The target was [ribosomal protein bS18]-alanine N-acetyltransferase from bacteria.

Target sequence: MRQIRKIEIKDKSTVLSLEHKIFKDPWSETLIKEQLTNECSINLYYLKDNMVCGYALSHNYLDFMEIQRIGVLREFRGENIGTKLLEYIESLCCELGIKKISLEVRESNENAIKTYNNFGFKVDSVRKKYYKKCPEDAILMSKSLS

Starting binder sequence: QVNFNRLSISAKLEAITRQYKNEANALERIRAGAGSVDDDQVARDEERSGERRDRLAARYLEIKAEQ

Structure prediction before any mutation:
């Protein structure tokens, strides 16, 4: 059974564990705690047979939604989990009257950029040396919703 | 979470003001709690926070003009 459900503050350690498994520059516990307790945030798990396979962390900024993070465990990649999380977020945006979704992605992350392009995101700009510890440019992308 | 577009003009202005303050306060909590470890993400958040607040301020003025 596949489902998407909200992440709660009690899930902090699970999200932190997923961060360390998925990203070379994981968020700190402080950032995860802020994300999970911020009243403007929309934080989602993707579950397969009650196992967390991926997650999305986002913020509702009233007239746009910003996706802060999408992660999918390596063993579950290729199952369109990222796309299903995006579909769910877009559905929420429609319900909330939000007309734009935006995100930032490492320039080298070709698979993610391809996924976002296929979902209808367009490149807005490039931010030079945006990622500092592992230096790299960011691609800023957005999708306009009707 | 509520549909912002269905709010009265005054409720919209209050929501924008609250979001503006929430963004600033969240950044201060991150700075206070980050210690020595998350400088890169904090720096990215500072850059983005300014842009988000500018957008909120511009939106506030647009809605204020509708009164």

All structures and binding changes described here are computational predictions, not experimental observations.

## Trial 1

The starting binder, the first template, was mutated from A to V at position 15, where alanine only grazed target L62. The variant ranked far lower. Valine rested against L62, but the binder shifted, and its Q19, N22 and E23 lost contacts with target Y61 and N38. The branched side chain may have been too bulky for the original pose.

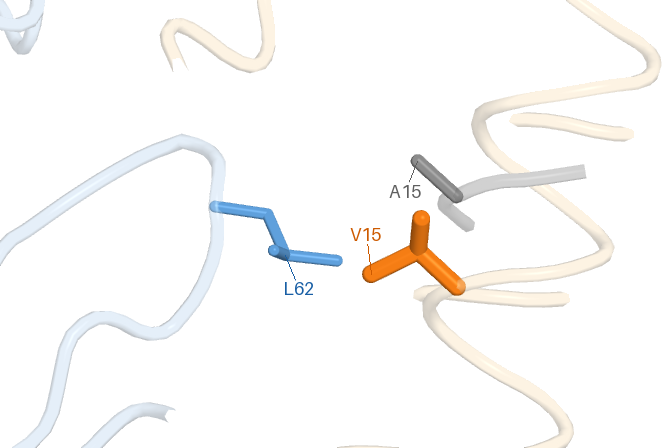
A to V at position 15 beside target L62, with the old side chain gray, the new one orange and target residues blue. Only one of the repeated predictions is pictured each time, with dashes for its possible hydrogen bonds; some don't hold up in repeat predictions, and the text doesn't count them.

## Trial 2

The mutation was A to E at position 11, a helical site with no stable target contact. It was expected to enhance affinity, and the variant became the template, the best design so far. Glutamate also stayed clear of the target. Binder N22 and V37 gained contacts with target E39 and S28, but nothing directly explained the improvement.

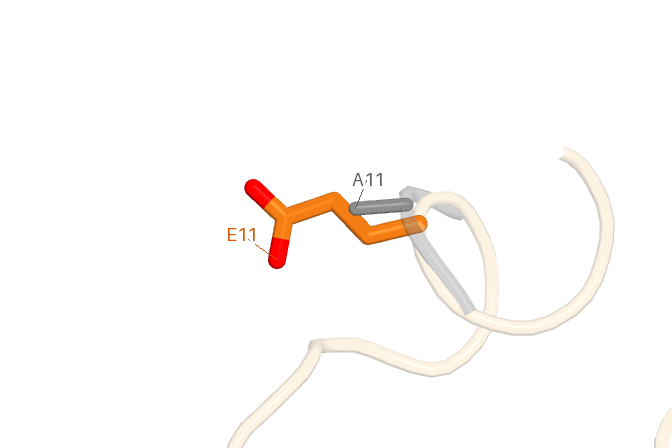
A to E at position 11, with no target residue near enough to draw.

## Trial 3

Three mutations were combined: F to I at position 4, R to K at 52 and R to E at 55. F4 had touched target L62, R52 had bonded to Y61, E66 and Q68, and R55 had lain against F64. The variant underperformed badly in silico. Lysine kept the E66 salt bridge but lost the hydrogen bonds, while isoleucine gained contacts. Glutamate scarcely reached F64 and may have been repelled by the nearby target D63.

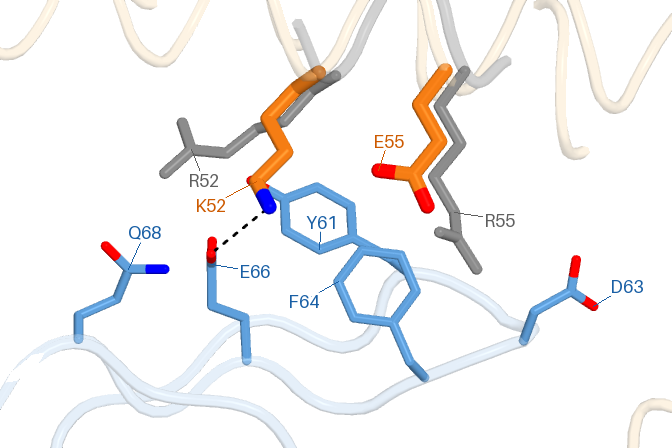
R to K at position 52 and R to E at 55, with target Y61, D63, F64, E66 and Q68.

## Trial 4

G to L at position 33 replaced a glycine at the end of the first helix that just brushed target T30. This design ranked lower than the template. Leucine made fuller contact with T30, and binder N22 lost target E39. Glycine's flexibility may have suited the turn out of the helix.

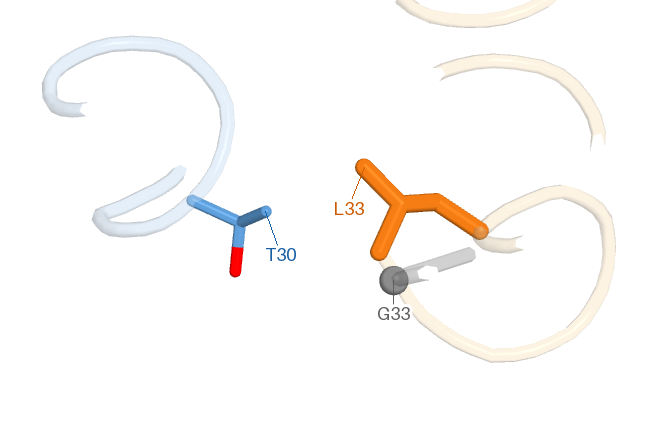
G to L at position 33 beside target T30.

## Trial 5

The mutations were N to H at positions 3 and 22 and R to H at 29. N3 had touched target L96, N22 had hydrogen-bonded to N38, and R29 had formed a salt bridge with E34. Together they were expected to reduce affinity sharply. H3 gained a hydrogen bond to the target E95 backbone, but the N38 bond and E34 salt bridge disappeared. Histidine, shorter than arginine and mostly neutral, was probably a poor partner for E34.

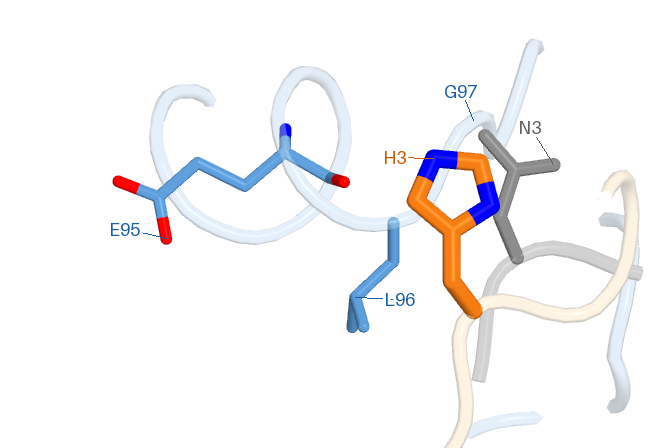
N to H at position 3, with target E95, L96 and G97.

## Trial 6

This trial combined S to E at position 36, E to F at 47 and R to F at 59. S36, in the loop between the helices, had no lasting contact, whereas E47 and R59 had formed salt bridges with target R127 and D63. The variant outperformed the template in silico and replaced it. E36 hydrogen-bonded to target T30, F47 lay against R127 and Y130, and F59 met L62 and D63. The new bonds and nonpolar contacts may jointly have outweighed the lost salt bridges.

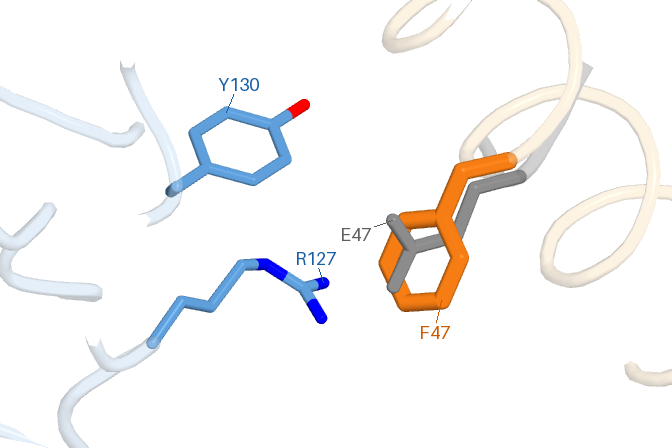
E to F at position 47, with target R127 and Y130.

## Trial 7

The binder received N to I at position 3, F to Y at 4 and G to S at 33, sites adjoining target L96, L62 and T30, respectively. It ranked far below the template. Each new residue kept the same partner, so the contacts left the drop unexplained, although glycine 33 had again been removed.

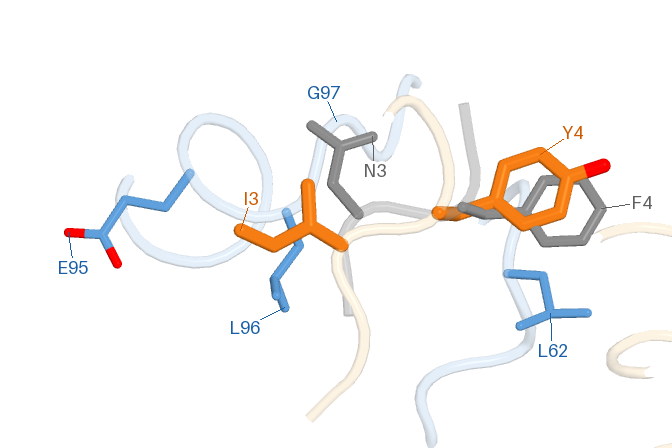
N to I at position 3 and F to Y at 4, with target L62, E95, L96 and G97.

## Trial 8

The mutations were F to W at position 4, R to Q at 44 and F to Y at 59. Both phenylalanines had touched target L62, F59 had also met D63, and R44 had lain along Y130 and Y131. A large reduction in affinity was expected. Q44 left the tyrosines for target K132, Y59 lost L62, and W4 added contacts while neighboring N5 lost its bond to target G97. Losing arginine's contact with the aromatic rings was one plausible cause.

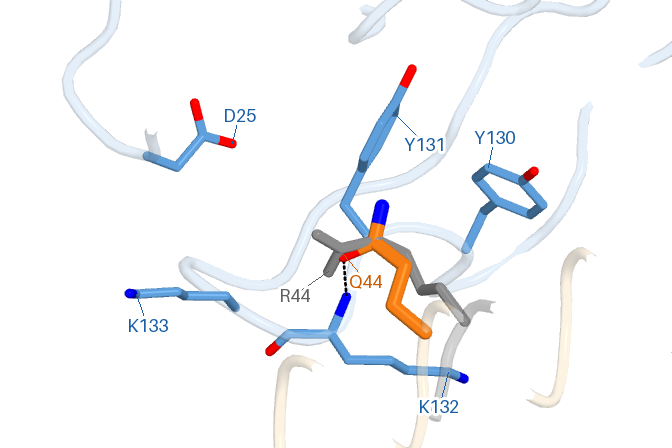
R to Q at position 44, with target D25 and Y130 to K133.

## Trial 9

Q to V at position 19 replaced a first-helix glutamine that touched target Y61 and L62 and hydrogen-bonded to the N60 backbone. The variant ranked higher and was carried forward. Valine gave up that bond and nestled against C40, Y61 and L62, suggesting that this largely hydrophobic patch preferred a compact nonpolar side chain.

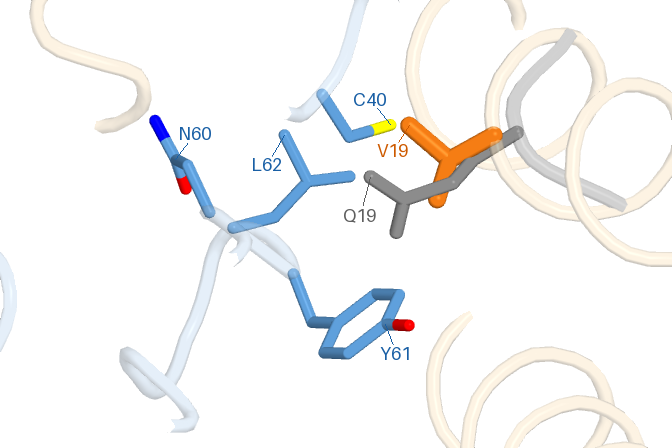
Q to V at position 19, with target C40, N60, Y61 and L62.

## Trial 10

N to D at position 25 and A to E at 43, both at sites without steady contacts, accompanied R to V at 52, where arginine had bonded to target Y61 and E66. The combination was expected to enhance affinity and became the template. D25 remained free, E43 formed a salt bridge with target K132, and V52 sat against Y61 and F64. Binder R48 now bonded to Y61 as well as E66, perhaps taking over the polar role of R52. No mutation could be credited individually.

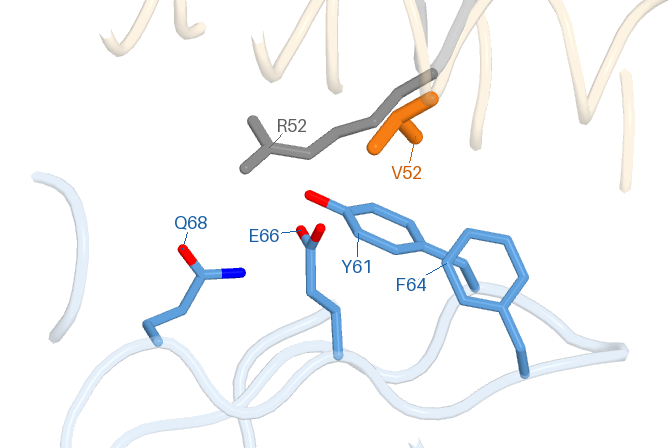
R to V at position 52, with target Y61, F64, E66 and Q68.

## Trial 11

The second helix received E to S at position 43, F to L at 47 and R to K at 48. The old residues had engaged target K132, R127 and the Y61/E66 pair, respectively. The design underperformed severely in silico and could not be placed reliably on the target. Serine's lack of charge and lysine's more limited hydrogen bonding were possible causes.

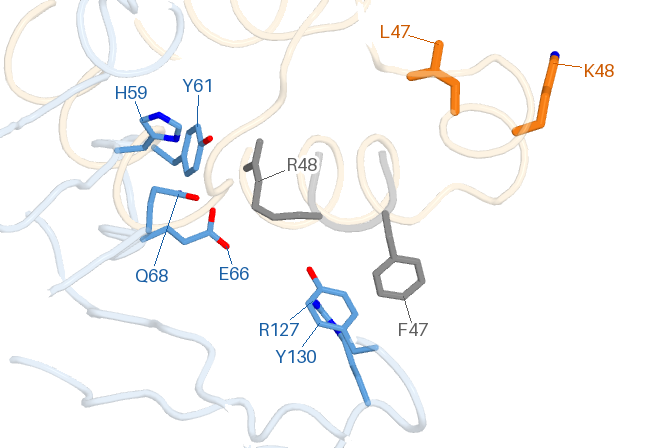
R to K at position 48 and F to L at 47, overlaid on the template's pose, with target H59, Y61, E66, Q68, R127 and Y130.

## Trial 12

The mutations were E to V at position 36, R to V at 55 and F to Y at 59. E36 had hydrogen-bonded to target E29 and T30, R55 had paired with D63 and touched F64, and F59 had adjoined D63. The variant ranked much lower, with an uncertain binding mode. Valine side chains could supply neither the hydrogen bonds nor the salt bridge, which may explain the decline.

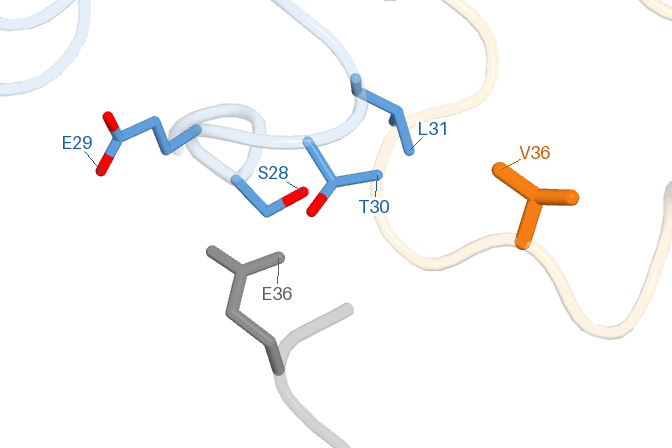
E to V at position 36, overlaid on the template's pose, with target S28 to L31.

## Trial 13

This trial combined Q to L at position 1, I to M at 30 and F to Y at 59. Q1 had hydrogen-bonded to target N60, I30 had touched L31 and E34, and F59 had met D63. These mutations were expected to reduce affinity. L1 traded N60 for L96, M30 lost E34, and Y59 stayed beside D63. Either lost contact could have contributed.

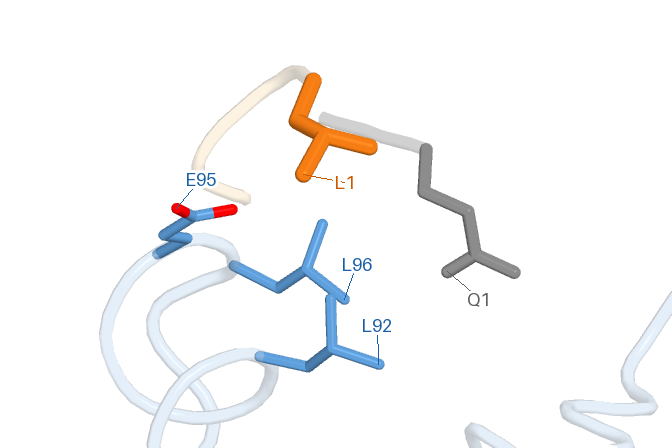
Q to L at position 1, with the template overlaid on the new pose, beside target L92, E95 and L96.

## Trial 14

Three side chains were enlarged: V to I at positions 2 and 19 and F to W at 59. V2 had skimmed target L96, V19 had contacted C40, Y61 and L62, and F59 had touched D63. The variant underperformed in silico. All kept their partners and W59 also reached L62, but binder I16 lost L62, and N3 and F4 lost bonds to the target backbone. Crowding around L62 was a possible reason.

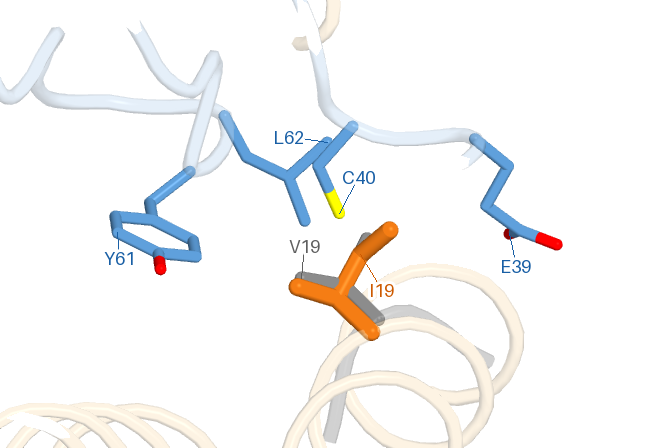
V to I at position 19, with target E39, C40, Y61 and L62.

## Trial 15

F to L at position 59 replaced the ring beside target D63. The variant ranked about level with the template, which was retained. Leucine kept the contact, suggesting that an aromatic ring was unnecessary here.

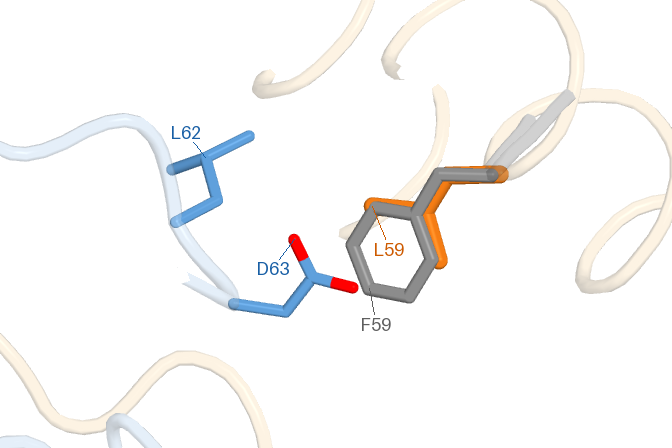
F to L at position 59, with target L62 and D63.

## Trial 16

The mutations were E to D at position 43, V to A at 52 and R to L at 55. E43 and R55 had formed salt bridges with target K132 and D63, and V52 had rested on Y61 and F64. Affinity was expected to fall steeply, and no dependable pose emerged. The shorter residues may have fallen short of their partners, and leucine could not pair with D63.

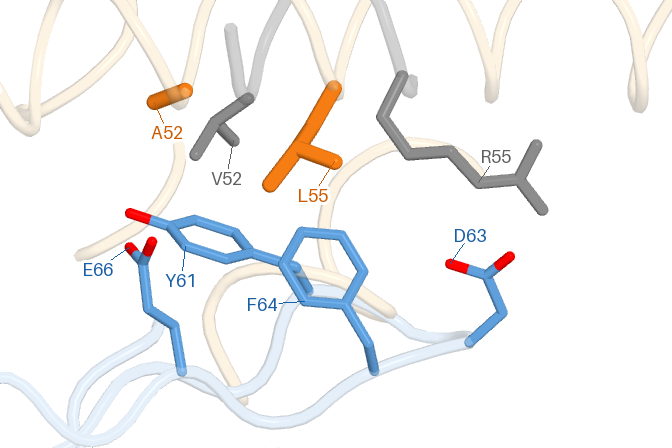
V to A at position 52 and R to L at 55, overlaid on the template's pose, with target Y61, D63, F64 and E66.

## Trial 17

F to L at position 47 was tested alone, at the site facing target R127. Expected affinity was essentially unchanged, and the template was kept. Leucine contacted target Y130 instead, so either hydrophobic residue appeared adequate. The drop in trial 11 therefore probably involved position 43, position 48 or the combination.

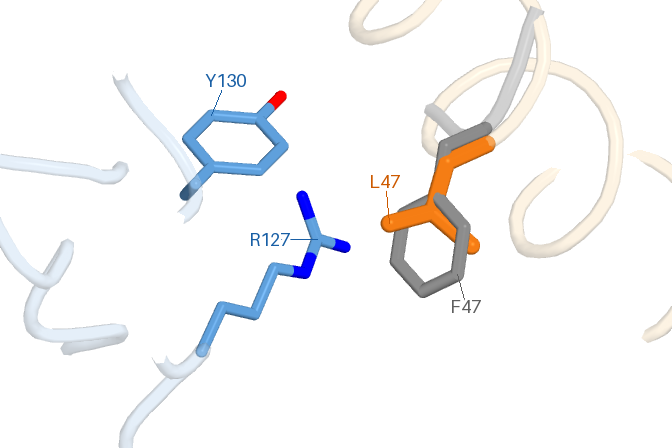
F to L at position 47, with target R127 and Y130.

## Final design and target preferences

The best design came from trial 10 and ranked far above the start, with a confidently predicted interface. It carried E11, V19, D25, E36, E43, F47, V52 and F59.

Final binder sequence: QVNFNRLSISEKLEAITRVYKNEADALERIRAGAGEVDDDQVERDEFRSGEVRDRLAAFYLEIKAEQ

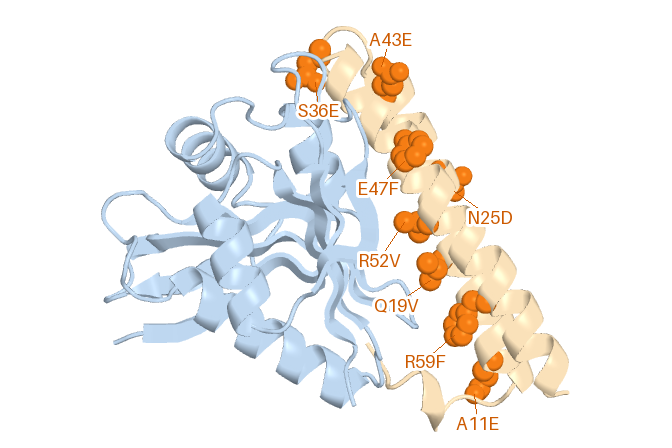
The final complex, with the target pale blue, the binder pale orange and mutated side chains as orange spheres.

The predictions favored compact nonpolar residues around target Y61, with valine at binder position 19 facing C40 and L62 and, less certainly, valine at 52 facing F64. Phenylalanine and leucine served about equally at 47 and 59.

Around this core, the preferred design paired binder R29, R48 and R55 with target E34, E66 and D63, and binder E43 with target K132. Binder R44 lay along target Y130 and Y131, E36 bonded to T30, and the N-terminal loop, including F4, held the E95–G97 backbone. Evidence for these positions came from combined mutations, so their individual importance remained uncertain.

The predictions disfavored enlarging binder A15 or G33, and every combination that replaced F4 or R55 ranked far lower. Added contact was no guarantee of improvement when existing contacts were lost elsewhere.